Antibody Fv designs against a DUF4258 domain-containing protein from Campylobacterales

Target sequence: MKYKLTGHAIDVMTSRGITIEWIERAVESPSFHTSISDFEEHFFKTIEEVSNWCLKVVVNPTSMKIVTAYFDRNMRKKGCKDEN

Starting Fv, with heavy and light chains each numbered sequentially: VH: EVQLQESGPSLVKPSQTLSLTCSVTGDSGGAFPLSWIRKFPGNKLEYMGYIIAIGPSYYHPSLKSRISITRDTSKNQHYLQLSSVTTEDTATYYCANDMINYWGEGTLVTVSA VL: DIVLTQSPATLSVTPGDSVSLSCRASQSIGYALHWYQQKSHESPRLLIKYDFVRYSGIPSRFSGSGSGTDFTLSINSVETEDFGMYFCQQFRISSRTFGGGTKLEIK

The structures and binding outcomes below are computed predictions, with no laboratory measurement behind them.

1. Heavy I52N + light R92Y ranked about level with the starting Fv, which remained the working design. In CDR-H2, heavy I52 had rested against target G17, W22 and F71, but the polar asparagine kept only G17. In CDR-L3, the tyrosine replaced a salt bridge to target E24 with a hydrogen bond, kept the backbone hydrogen bond to E21, and lay against I20, E21 and E24. The pose also shifted, so gains and losses may have cancelled.

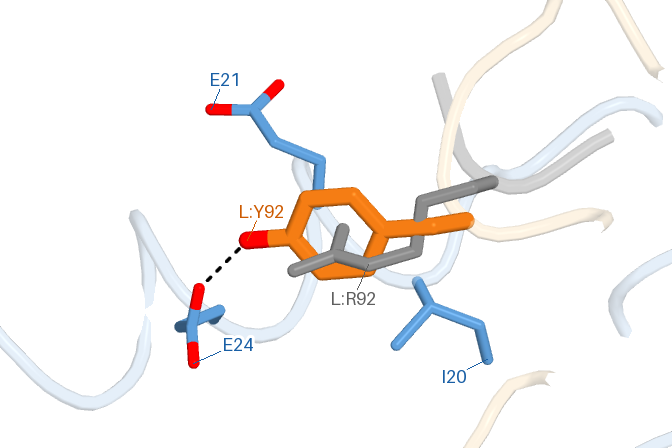
Light R92Y beside target I20, E21 and E24, with the old side chain gray, the new one orange and target residues blue. Only one of the repeated predictions is pictured each time, with dashes for its possible hydrogen bonds; a bond that most other predictions lack is treated as absent in the text.

2. Heavy P33A + light R92Y ranked higher and became the working design. Heavy A33, in CDR-H1, stayed against target R16 and formed a backbone hydrogen bond with S15, plausibly because alanine has the amide hydrogen that proline lacks. Light Y92 again spread over target I20, E21 and E24, and added a backbone hydrogen bond to T19. Either substitution, or both, could have supplied the gain.

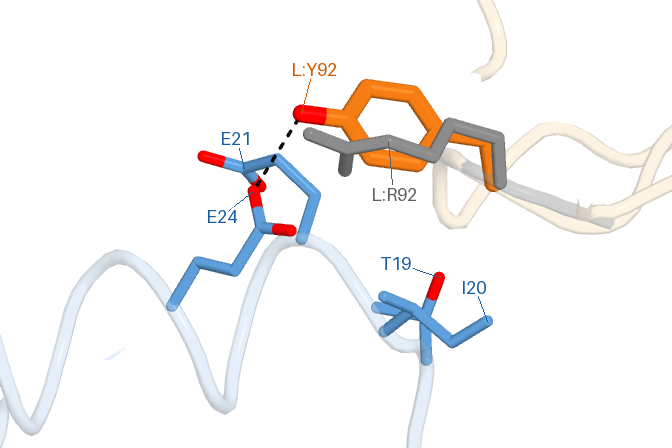
Light R92Y with target T19, I20, E21 and E24.

3. Heavy I52H was predicted to be very harmful and was dropped. The histidine touched target G17 and W22 and hydrogen-bonded to the G17 backbone, but it lost F71. A rigid, polar ring may fit this largely nonpolar patch poorly. Lost contact alone did not explain the size of the fall, since asparagine had given up more in design 1, albeit with a second substitution and a shifted pose.

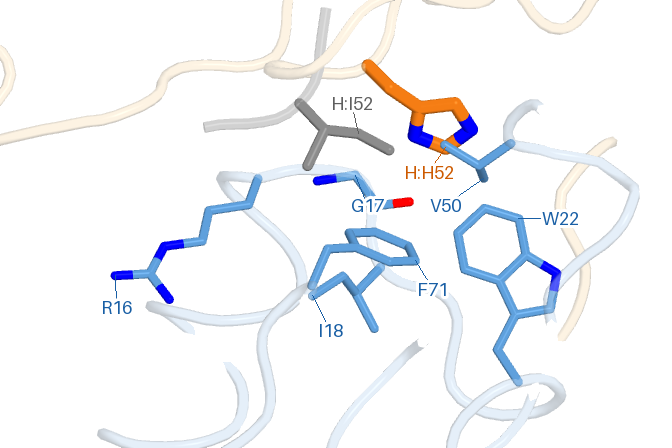
Heavy I52H among target R16, G17, I18, W22, V50 and F71.

4. Light I93D was predicted to be harmless but offered no gain, so isoleucine stayed. This CDR-L3 residue had leaned on target E21, whereas the aspartate only grazed T19 and E21. Weakening that contact and bringing an acid near a glutamate cost no rank, which suggested that the position contributed little.

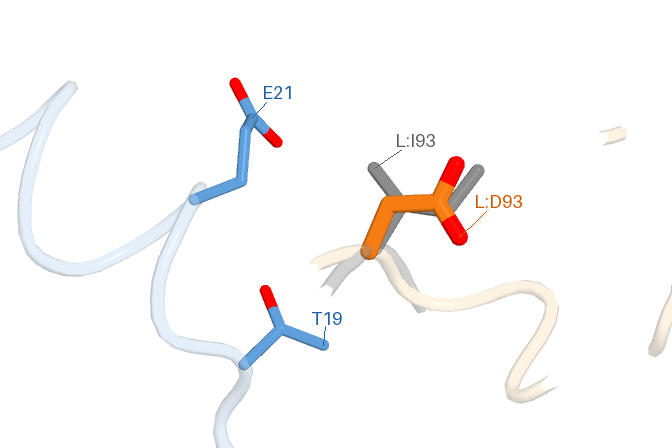
Light I93D near target T19 and E21.

5. Heavy Y50L + light A32D gave a far poorer predicted binder and was set aside. Heavy Y50, in CDR-H2, had covered target G17, and light A32, in CDR-L1, had just reached I20. The altered Fv could not be placed reliably on the target, so its contacts were unknown. Removing an aromatic ring and putting a charge beside a nonpolar side chain were both plausible causes.

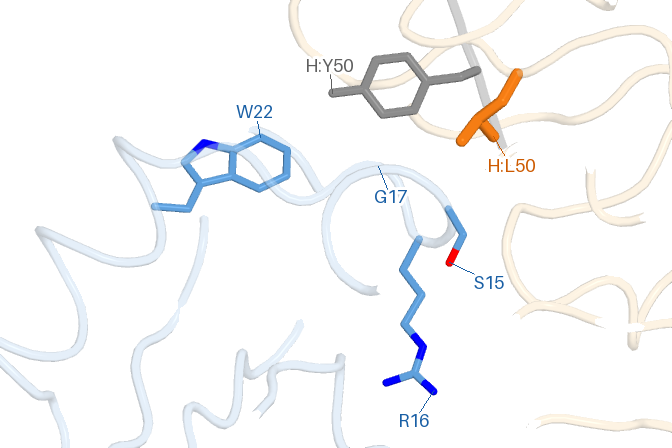
Heavy Y50L with target S15, R16, G17 and W22.

6. Heavy A33Y + heavy M99Q ranked lower, leaving the working design unchanged. The tyrosine touched target S15, R16 and G17, but the backbone hydrogen bond to S15 disappeared, as did the contact between heavy Y50 and target G17. In CDR-H3, glutamine met target T14 just as methionine had. The large ring may have crowded the site, although the more polar residue at heavy 99 could have shared the blame.

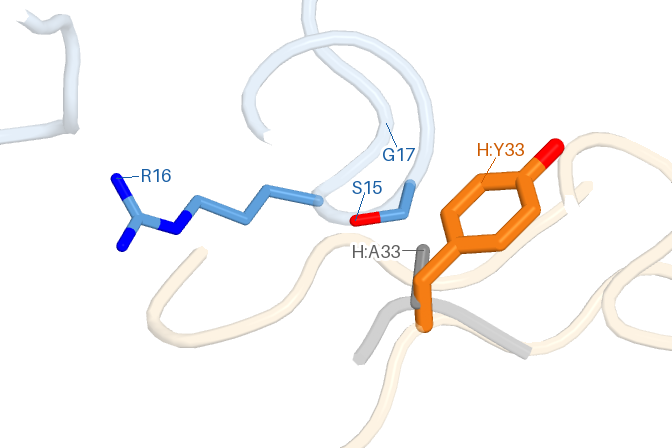
Heavy A33Y beside target S15, R16 and G17.

7. Heavy Y58L was predicted to be helpful and was carried forward. The CDR-H2 tyrosine had lain against target E49 and V50. Leucine kept E49 and reached W22, while heavy I52 picked up V50. A shorter, branched side chain probably let the loop settle more closely against these nonpolar target residues.

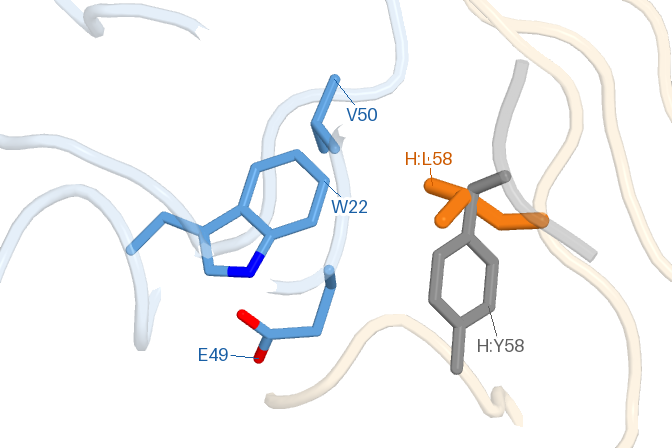
Heavy Y58L with target W22, E49 and V50.

8. Heavy A33H + heavy N97H ranked far lower and was discarded. Heavy A33 and the CDR-H3 residue N97 had each hydrogen-bonded to the backbone of target S15, and both bonds were lost. Heavy H33 touched only target G17, heavy H97 merely rested against S15, and heavy A53 came away from R16. As in design 6, a ring at heavy 33 accompanied a decline, hinting at limited room, though neither design tested it alone.

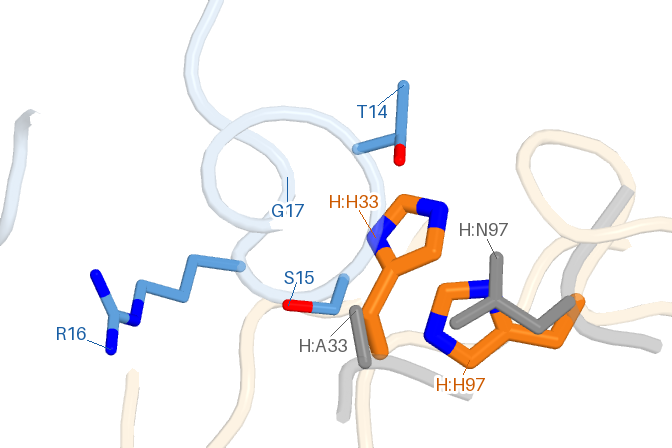
Heavy A33H + heavy N97H with target T14, S15, R16 and G17.

9. With heavy N97Q the rank was essentially unchanged, and asparagine was retained. The longer glutamine lost the hydrogen bond to target S15 and found no lasting partner. Heavy I100 also left that serine, while heavy F32 moved against it. The asparagine's bond therefore seemed dispensable, and its loss alone was unlikely to explain design 8.

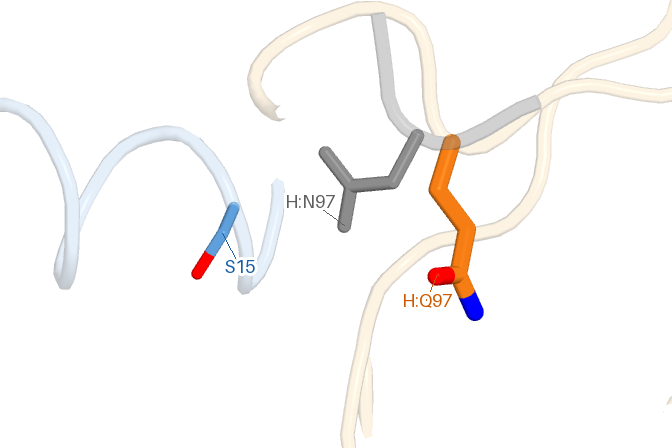
Heavy N97Q near target S15.

10. Heavy Y50K + heavy L58M was a much poorer predicted binder and was not kept. The local contacts gave little clue why: lysine preserved the tyrosine's contact and hydrogen bond with target G17, and methionine touched W22 and E49 as leucine had. Farther off, heavy N97 and I100 lost hold of target S15. Together with design 5, this suggested that the ring at heavy 50 helped seat the Fv, though both designs carried a second substitution.

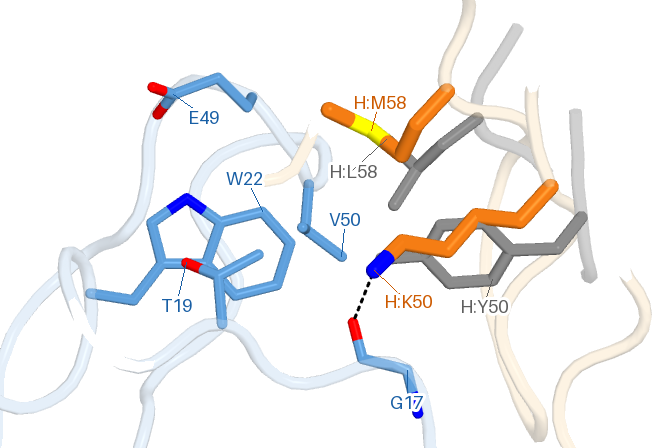
Heavy Y50K + heavy L58M with target G17, T19, W22, E49 and V50.

11. Heavy A53F left the rank about where it was, and alanine stayed. This CDR-H2 residue had touched target R16 and shared a backbone hydrogen bond with it, whereas phenylalanine made no persistent contact. The link to R16 was apparently not essential.

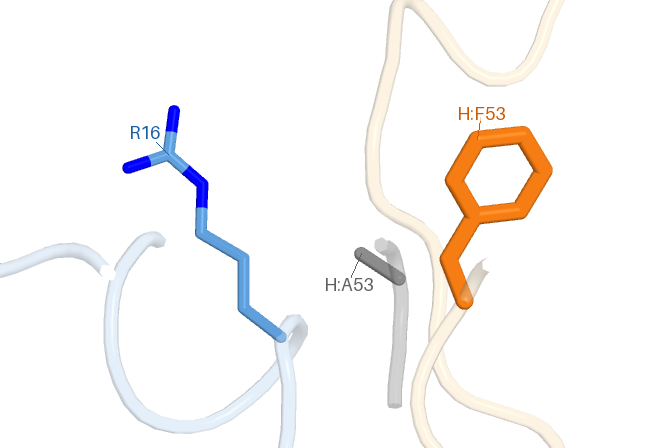
Heavy A53F near target R16.

12. Light F91N + light Y92K was predicted to be harmful, so both CDR-L3 rings were retained. Light F91 had covered target T14 and I20, but asparagine only brushed T19 and I20. Lysine kept the backbone hydrogen bond to target E21 and formed a salt bridge with E24, yet lost the tyrosine's broad contact with I20, E21 and E24. An ion pair probably could not repay the loss of two aromatic surfaces against the target's helices.

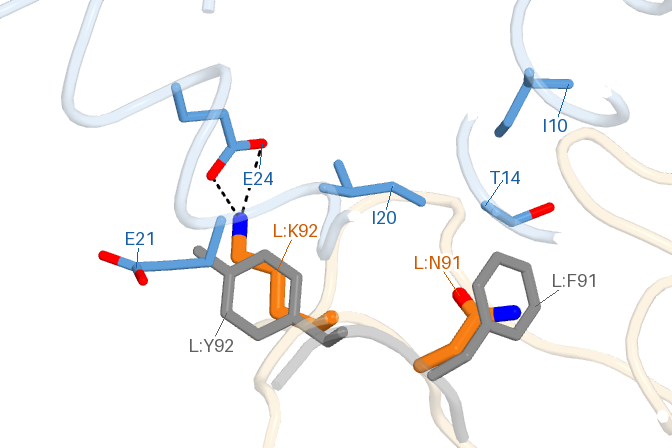
Light F91N + light Y92K with target I10, T14, I20, E21 and E24.

13. Heavy I52L + heavy P56V produced a better predicted binder, which became the working design. Heavy I52 had by then been touching only target V50, and leucine extended this to G17 and F71. Valine, also in CDR-H2, kept the proline's contact with target V50. Heavy I54 gained target F71, while heavy A53 released R16. Fuller nonpolar contact was the likely benefit, whether it came from the leucine's shape, the removal of proline's backbone constraint, or both.

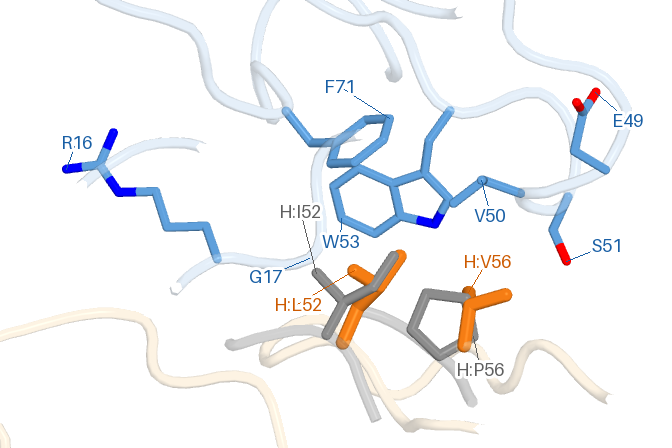
Heavy I52L + heavy P56V with target R16, G17, E49, V50, S51, W53 and F71.

14. Heavy I54V made no real difference to the rank and was not adopted. Isoleucine had bridged target W53 and F71 from CDR-H2, while valine, one carbon smaller, reached only W53. Heavy L52 also touched target F71, which may have made the lost contact redundant.

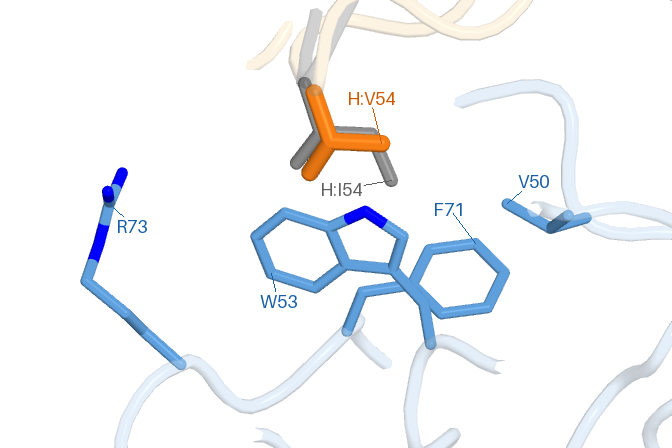
Heavy I54V with target V50, W53, F71 and R73.

15. Heavy V56F ranked neither higher nor lower, and valine remained. The phenylalanine kept the contact with target V50 and spread onto E49 and S51 in the same loop. There seemed to be room for a ring, but covering these polar neighbors brought no predicted benefit.

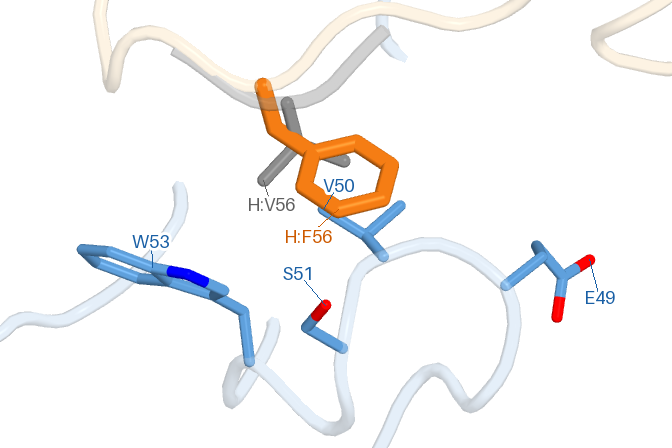
Heavy V56F with target E49, V50, S51 and W53.

Design 13 was the best overall, carrying heavy P33A + I52L + P56V + Y58L and light R92Y. It ranked far higher than the starting Fv, and its interface was modelled with confidence.

Final Fv: VH: EVQLQESGPSLVKPSQTLSLTCSVTGDSGGAFALSWIRKFPGNKLEYMGYILAIGVSLYHPSLKSRISITRDTSKNQHYLQLSSVTTEDTATYYCANDMINYWGEGTLVTVSA VL: DIVLTQSPATLSVTPGDSVSLSCRASQSIGYALHWYQQKSHESPRLLIKYDFVRYSGIPSRFSGSGSGTDFTLSINSVETEDFGMYFCQQFYISSRTFGGGTKLEIK

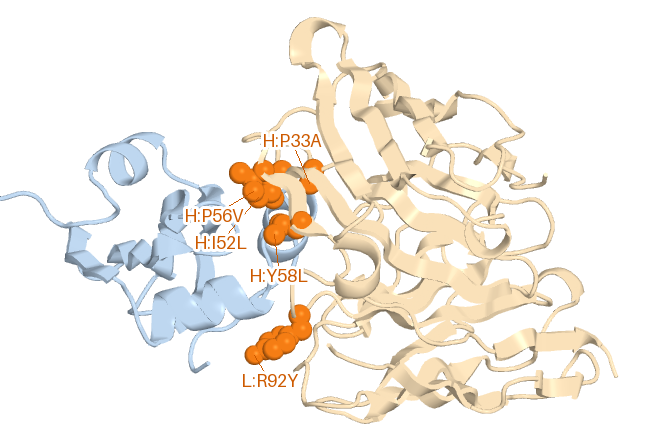
The whole final complex, with the target pale blue, the binder pale orange and side chains that differ from the start as orange spheres.

The predictions favored aliphatic side chains at heavy 52, 54, 56 and 58, covering target W22, V50, W53 and F71, with leucine at heavy 52 and 58. At target S15 to G17, they favored a small heavy 33 with a free backbone amide, together with tyrosine at heavy 50. Aromatic rings at light 91 and 92 suited target T14, I20, E21 and E24. Light K49 also formed a salt bridge with target D11, though its value was never tested. Heavy 53, 54, 56 and 97 and light 93 each tolerated a substitution without gain.

The clearest thing to avoid was histidine at heavy 52. Paired substitutions also argued against rings at heavy 33, an acid at light 32, and removing the rings at heavy 50 or light 91 and 92. Overall, close nonpolar fit appeared to matter more to predicted binding than any one hydrogen bond or salt bridge.